# Side-chain changes in a minibinder against a DUF3060 domain-containing protein

The target was a DUF3060 domain-containing protein from Sphingomonadaceae, possibly a single domain of the full protein. Its binding site lay across several strands and the adjoining loops, a surface rich in glycine, alanine and serine with a few charged residues. The binder was a 71-residue minibinder that presented two helices to this surface.

Target sequence: MMLICTVLATATLSGASAAQTTFEGAGQESRLDCDGGEAHITGASNRITVDGPCELLSVEGAGNIVSVDLSAKSAIRVVGSSNRITWRAPEKARPRISSTGAGNSIRRAQ

Starting binder sequence: SDVITDSTNKKELYIVLKRLSKRMKRLLKRGEMNPRLMKEYKKVQRLLKELKKTTSDDELEELDFDDFDVD

Every structure and outcome below is a prediction from a modelled interface, not a measurement. Each variant was built on and compared with the parent, meaning the best design up to that point. All changes were in the binder, and the target's residues are identified as such.

In the starting model, the binder's first helix placed Leu13, Val16, Leu20, Arg23 and Met24 against the target. The second helix contributed Arg36, Leu37 and Glu40.

## Leu20→Met + Glu40→Leu

This variant ranked lower than the starting design. In the parent, Leu20 of the first helix lay over target Gly43, Gly61 and Ala62, and Glu40 of the second rested against target Ser45. The variant could not be placed on the target with confidence. A longer side chain at 20 or a nonpolar one beside the serine may have fitted poorly, but the two effects could not be separated.

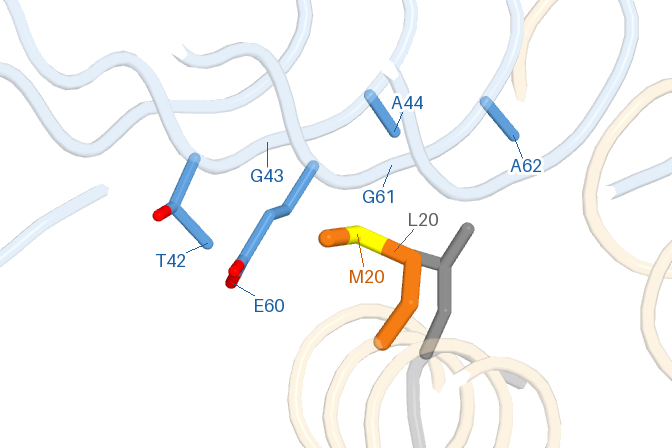
Leu20→Met near target Gly43, Gly61 and Ala62, with the old side chain in gray, the new one in orange and target residues in blue. Each close-up shows one of several predicted models, with close polar atoms joined by dashes; the description keeps to bonds found in a majority of the models.

## Ile4→Met + Arg23→Val + Glu40→Leu

Computed binding went down, and no reliable arrangement of the complex emerged. Ile4, in a loop, had made no lasting contact, whereas Arg23 had formed a salt bridge with target Glu24, which valine cannot do. Leu40 was common to this variant and the previous one, casting suspicion on it without establishing it as the cause.

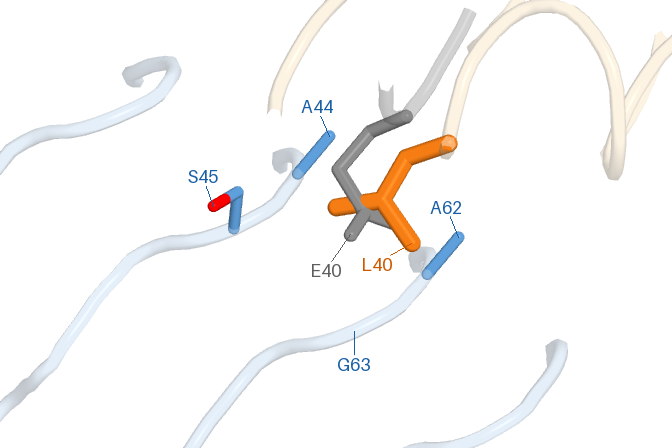
Glu40→Leu near target Ala44, Ser45, Ala62 and Gly63.

## Ile4→Leu + Asp6→Phe + Arg36→Trp

These changes brought a predicted loss. Neither loop residue, Ile4 or Asp6, had engaged the target consistently, while Arg36 of the second helix had leaned on target Ser45. Two flexible or small charged residues became bulky aromatics, but the binder's position was too uncertain to show whether either was responsible.

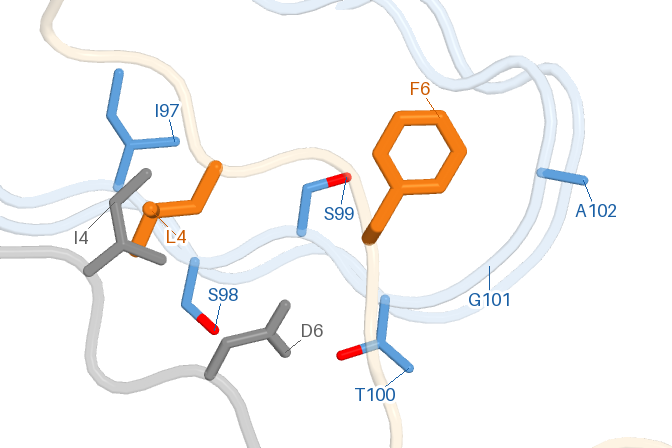
Ile4→Leu + Asp6→Phe near target Ser99, Thr100 and Gly101, with the variant laid onto the earlier design's pose.

## Leu20→Thr

Predicted affinity was higher, and this variant became the parent. Like leucine, threonine sat against target Gly61 and Ala62, but it touched target Ala44 in place of Gly43. Elsewhere on the first helix, Leu17 now reached target Gly80 and Leu27 reached target Ala26. Glycine and alanine leave little recess for a large side chain, so the shorter residue probably let the whole helix settle closer.

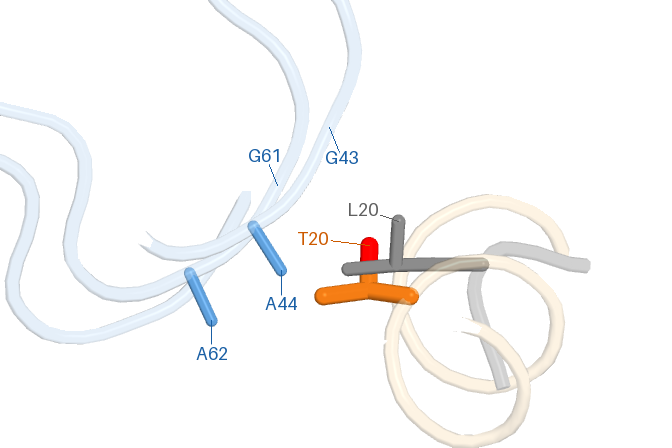
Leu20→Thr beside target Gly43, Ala44, Gly61 and Ala62.

## Leu13→Trp + Leu17→Ile + Leu27→Met

The variant ranked far lower, with no dependable binding geometry. In the parent, Leu13 covered target Val79, Gly80, Thr100 and Gly101, while Leu17 met target Gly80 and Leu27 met target Ala26. Tryptophan was the largest increase in size and may have propped the helix off this shallow surface, although it was not tested alone.

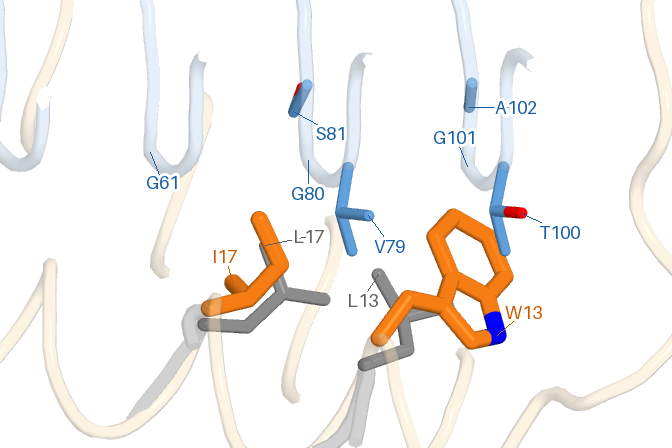
Leu13→Trp + Leu17→Ile near target Val79, Gly80, Thr100 and Gly101.

## Leu17→His + Glu40→Ser + Leu47→Phe

A large predicted loss followed. The parent had Leu17 against target Gly80, Glu40 hydrogen-bonded to target Ser82, and Leu47 of the second helix against target Ala102. The changes put rigid rings at both leucine positions and shortened the hydrogen-bonding side chain. Any of these could have mattered, and the model gave no trustworthy placement from which to judge.

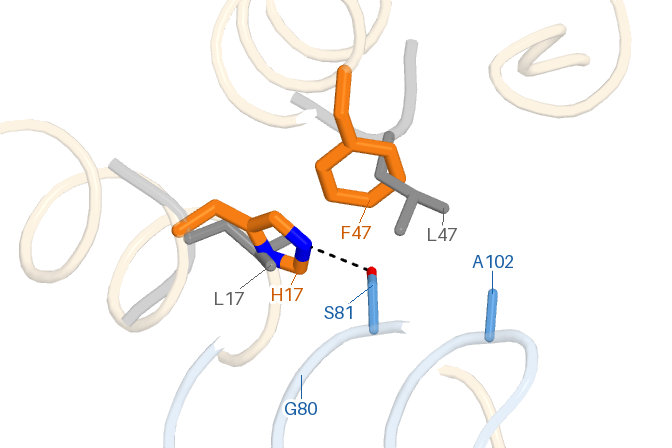
Leu17→His + Leu47→Phe near target Gly80, Ser81 and Ala102.

## Arg36→Gln + Glu40→Asn + Leu47→Ala

Predicted affinity was lower. Position 36 had no persistent contact before or after. Asn40 exchanged glutamate's hydrogen bond to target Ser82 for one to target Ser45 and also touched target Gly63. Ala47 gave up leucine's contact with target Ala102 and only grazed target Ser81. That lost nonpolar packing may have outweighed the additions, which included binder Val3 against target Ser99.

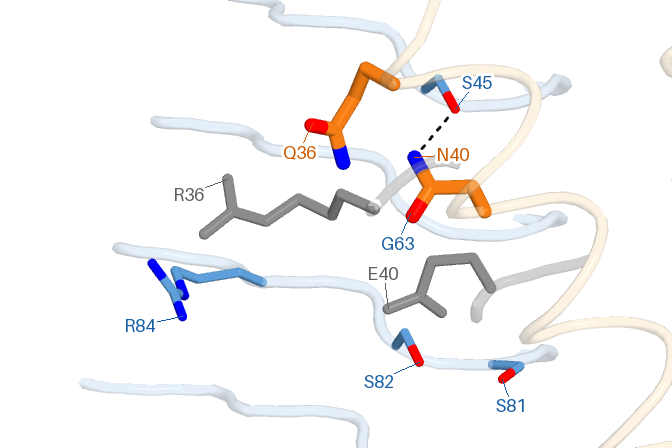
Glu40→Asn + Arg36→Gln near target Ser45, Gly63 and Ser82.

## Val16→Tyr

Computed binding fell sharply with this single change. Val16, on the first helix, had fitted against target Glu60 and Val79, whereas the tyrosine variant had no well-defined position on the target. The likeliest explanation is that the helix passed too close to these strands to accommodate an aromatic ring.

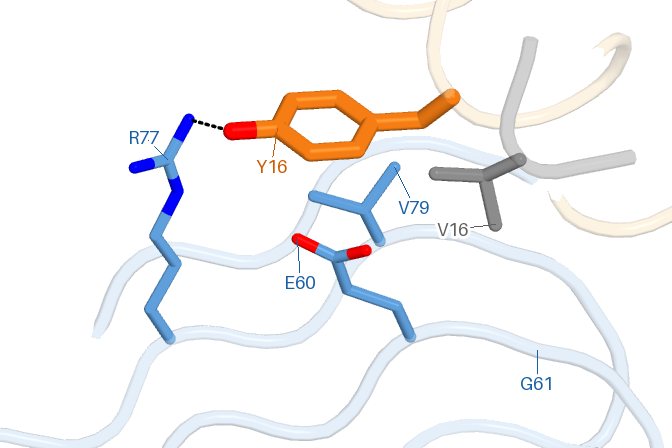
Val16→Tyr near target Glu60, Arg77 and Val79.

## Arg23→Ile + Glu40→Thr + Lys43→Glu

Together these gave a predicted gain, and all were carried forward. Ile23 lay against target Glu24, replacing arginine's salt bridge with simple packing. Thr40 hydrogen-bonded to target Ser45 instead of Ser82 and met target Ala62. Glu43, on the second helix, hydrogen-bonded to target Ser81, which lysine had only brushed.

Arg19 also gained a salt bridge with target Glu60, and Arg36 bonded to the backbone of target Ser45, while Leu13, Leu17 and Thr20 each gave up some packing. No one change could be credited, but the Arg23 salt bridge was evidently dispensable in this setting.

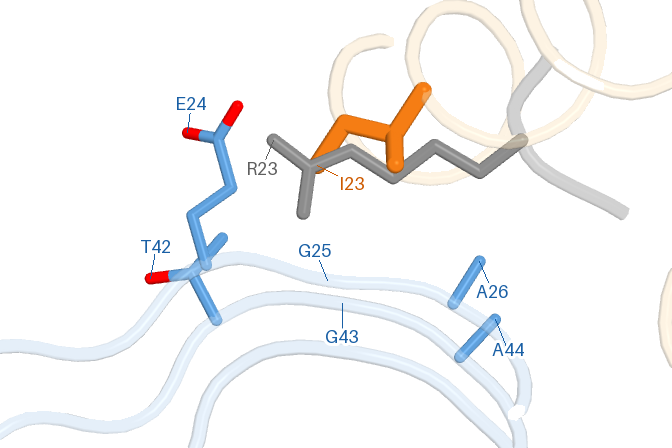
Arg23→Ile beside target Glu24, Ala26 and Gly43.

## Asp2→Ile

The ranking was essentially unchanged, and the parent was kept. Asp2, in the N-terminal loop, had only skimmed target Ser99 and Ile106, and isoleucine found no stable partner. Arg36 also stopped packing against target Ser45, at no evident cost. A hydrophobic side chain apparently offered little at this peripheral position.

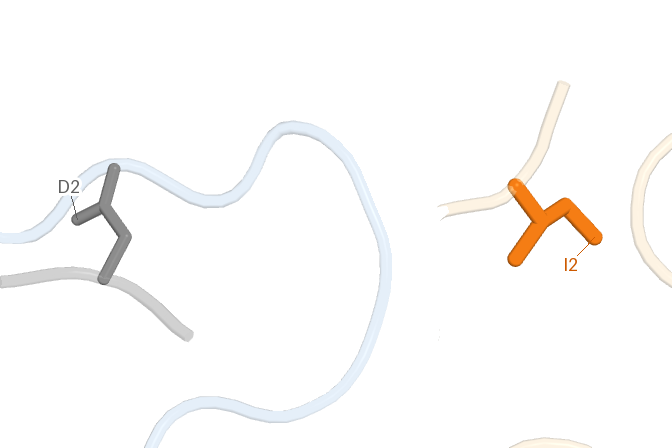
Asp2→Ile, with the old binder laid onto the new pose and no target residue close enough to be drawn.

## Arg36→Asp + Leu37→Met + Thr40→His

Computed binding went up, making this the new parent. On the second helix, Asp36 lost arginine's hold on target Ser45, and Met37 kept only target Gly27 from leucine's contacts with Ala26, Gly27 and Ser45. His40 lay against target Gly63, in place of threonine's contacts with Ser45 and Ala62. Leu47 regained target Ala102, while Glu43 lost its bond to target Ser81.

A flat ring may suit the exposed backbone of a glycine, but with so much given up, the contacts did not readily explain the improvement.

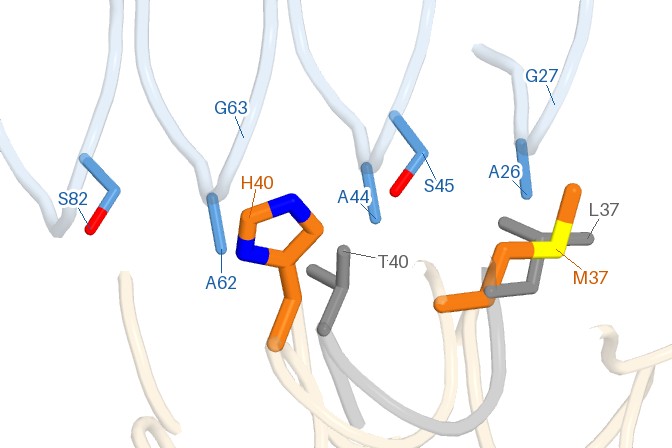
Thr40→His + Leu37→Met near target Gly27, Ser45, Ala62 and Gly63.

## Met37→Phe

This change ranked lower. Where methionine had touched target Gly27, phenylalanine lay on target Ala26 and Ala44, with a backbone hydrogen bond to target Ser45. The binder shifted, however. Glu12 and Val16 moved onto target Thr100, Glu12 lost target Val79 and its salt bridge with target Arg77, and Leu13 left target Gly80. Accommodating the ring on the second helix seemed to cost the first helix its better position.

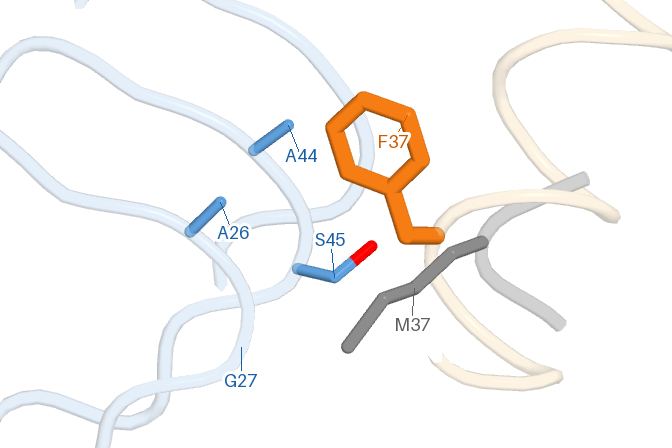
Met37→Phe beside target Ala26, Gly27, Ala44 and Ser45.

## Ser1→Thr + Glu12→Val + Val16→Ile

The result was a predicted loss. Position 1 stayed clear of the interface. Val12 preserved packing on target Val79 and removed an unfavorable approach to the like-charged target Glu60, but it sacrificed the salt bridge with target Arg77. Ile16 met the same target residues as valine, Glu60 and Val79, yet the binder moved. The missing charge pair, the extra bulk at 16, or both may have been responsible.

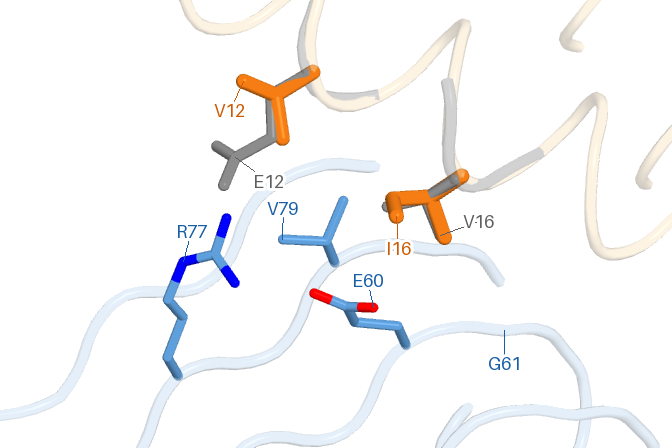
Val16→Ile + Glu12→Val near target Glu60, Arg77 and Val79.

## Leu27→Gln + Thr55→Leu

The variant ranked higher, and both changes were retained. Gln27 kept leucine's contact with target Ala26, while loop position 55 had no regular contact with either side chain. New packing appeared elsewhere, with Thr20 and His40 on target Ala62 and Met37 on target Ala26. This suggested a closer fit of both helices, although it was unclear which change produced it.

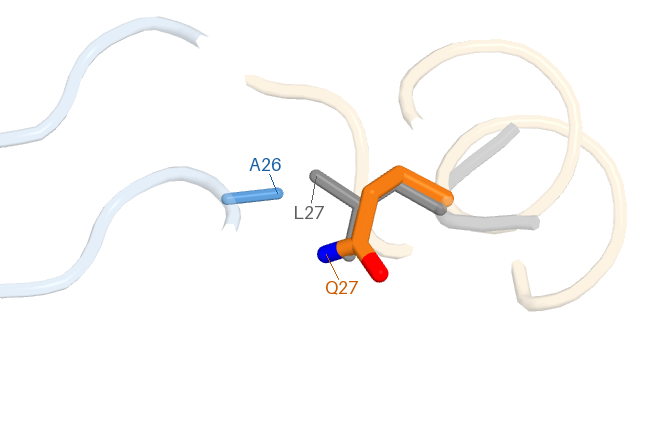
Leu27→Gln beside target Ala26.

## Asn9→Gln

Predicted affinity stayed about level, so the parent stood. Both amides, on the first helix, made only glancing contact with target Thr100. Lengthening the side chain by a methylene group created no new interaction at this edge of the site.

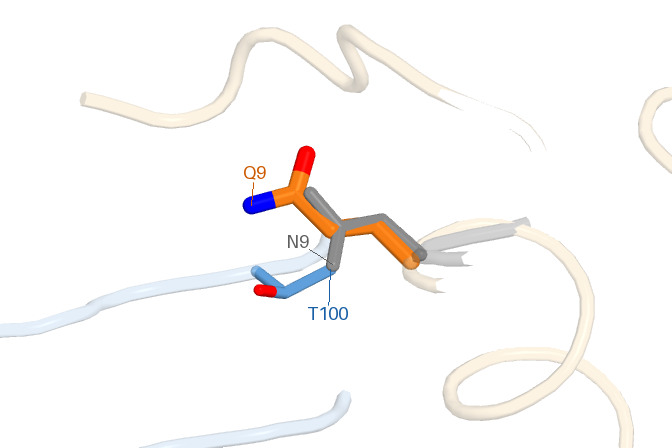
Asn9→Gln near target Thr100.

## Arg46→Ser + Leu47→Ile

Computed binding hardly moved, and neither change was kept. Position 46 on the second helix did not engage the target in either form. Ile47 only brushed target Ser81 and Ala102, whereas leucine had rested on Ala102. Full packing at this spot was therefore probably not essential in this parent.

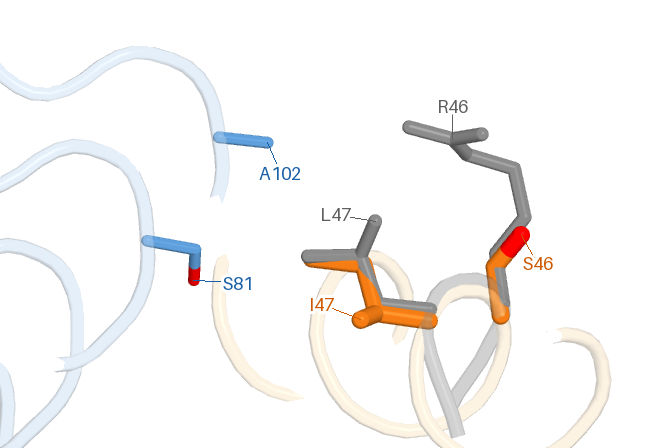
Leu47→Ile + Arg46→Ser near target Ser81 and Ala102.

## Ile15→Arg + Arg19→Lys + Met24→Leu

This variant ranked about even with the parent and was not carried forward. Position 15 remained out of contact. Lys19 stayed against target Thr42 but paired with target Glu24 instead of Glu60, and Leu24 took over methionine's contact with target Ala44. Leu17, Thr20 and Met37 lost some packing without an evident penalty. Either glutamate seemed able to serve a positive charge at 19.

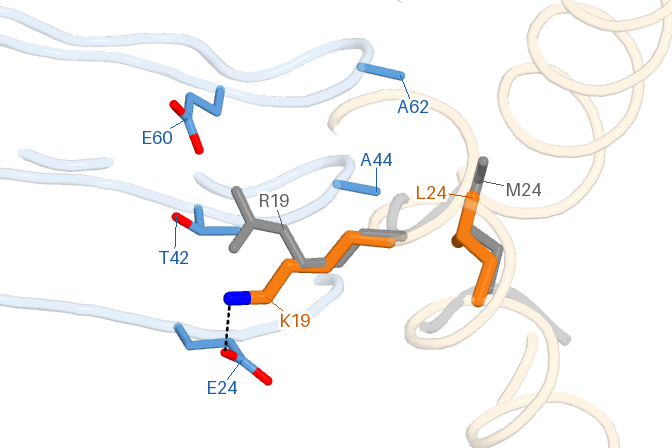
Arg19→Lys + Met24→Leu near target Glu24, Thr42, Ala44 and Glu60.

## Ile23→Ser + His40→Trp

Predicted affinity dropped. Ser23 lost isoleucine's packing against target Glu24 and barely reached target Ala26. Trp40 kept histidine's contact with target Gly63 but traded target Ala62 for Ser82. One side chain may have been too short and the other too large, though their contributions were not isolated.

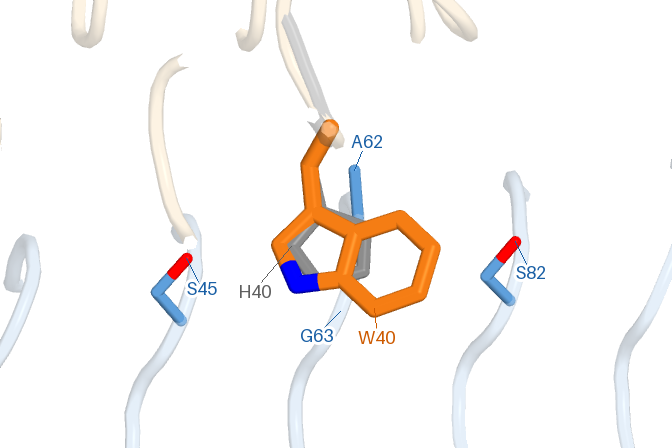
His40→Trp near target Ala62, Gly63 and Ser82.

## The final design and what the target favors

The best design was the Leu27→Gln + Thr55→Leu variant, which ranked far higher than the start and had a confidently predicted interface. In full, it carried Leu20→Thr + Arg23→Ile + Leu27→Gln + Arg36→Asp + Leu37→Met + Glu40→His + Lys43→Glu + Thr55→Leu.

Final binder sequence: SDVITDSTNKKELYIVLKRTSKIMKRQLKRGEMNPDMMKHYKEVQRLLKELKKTLSDDELEELDFDDFDVD

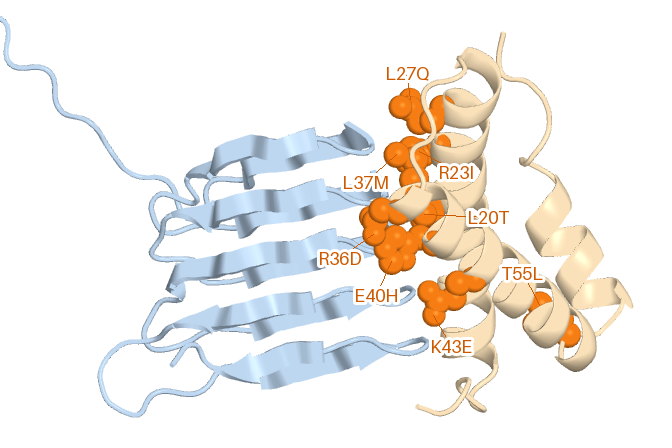
The final complex, with the target in pale blue, the binder in pale orange and side chains that differ from the start as orange spheres.

The predictions favored a first helix lying close to the target's small residues. The firmest evidence was for compact side chains at its center: valine at 16 against target Glu60 and Val79, and threonine at 20 over target Gly61 and Ala62. Medium-sized side chains surrounded them, with Leu13 on target Thr100 and Gly101, Leu17 on Gly80, Ile23 on Glu24, methionine or leucine at 24 on Ala44, and Gln27 on Ala26. The favored charges complemented the target's, with Glu12 paired to target Arg77 and a basic residue at 19 paired to a target glutamate.

On the second helix, the final model had Asp36 hydrogen-bonded to target Ser45, flexible Met37 on target Ala26 and Ser45, His40 over target Ala62 and Gly63, and Leu47 on target Ala102. Most of these preferences came from combined changes and are less certain.

Above all, the predictions argued against large aromatics at the interface. Tyr16 and Phe37 each lowered computed binding alone, and every variant that introduced tryptophan ranked lower. Changes confined to the fringe, at 2 or 9, made little predicted difference.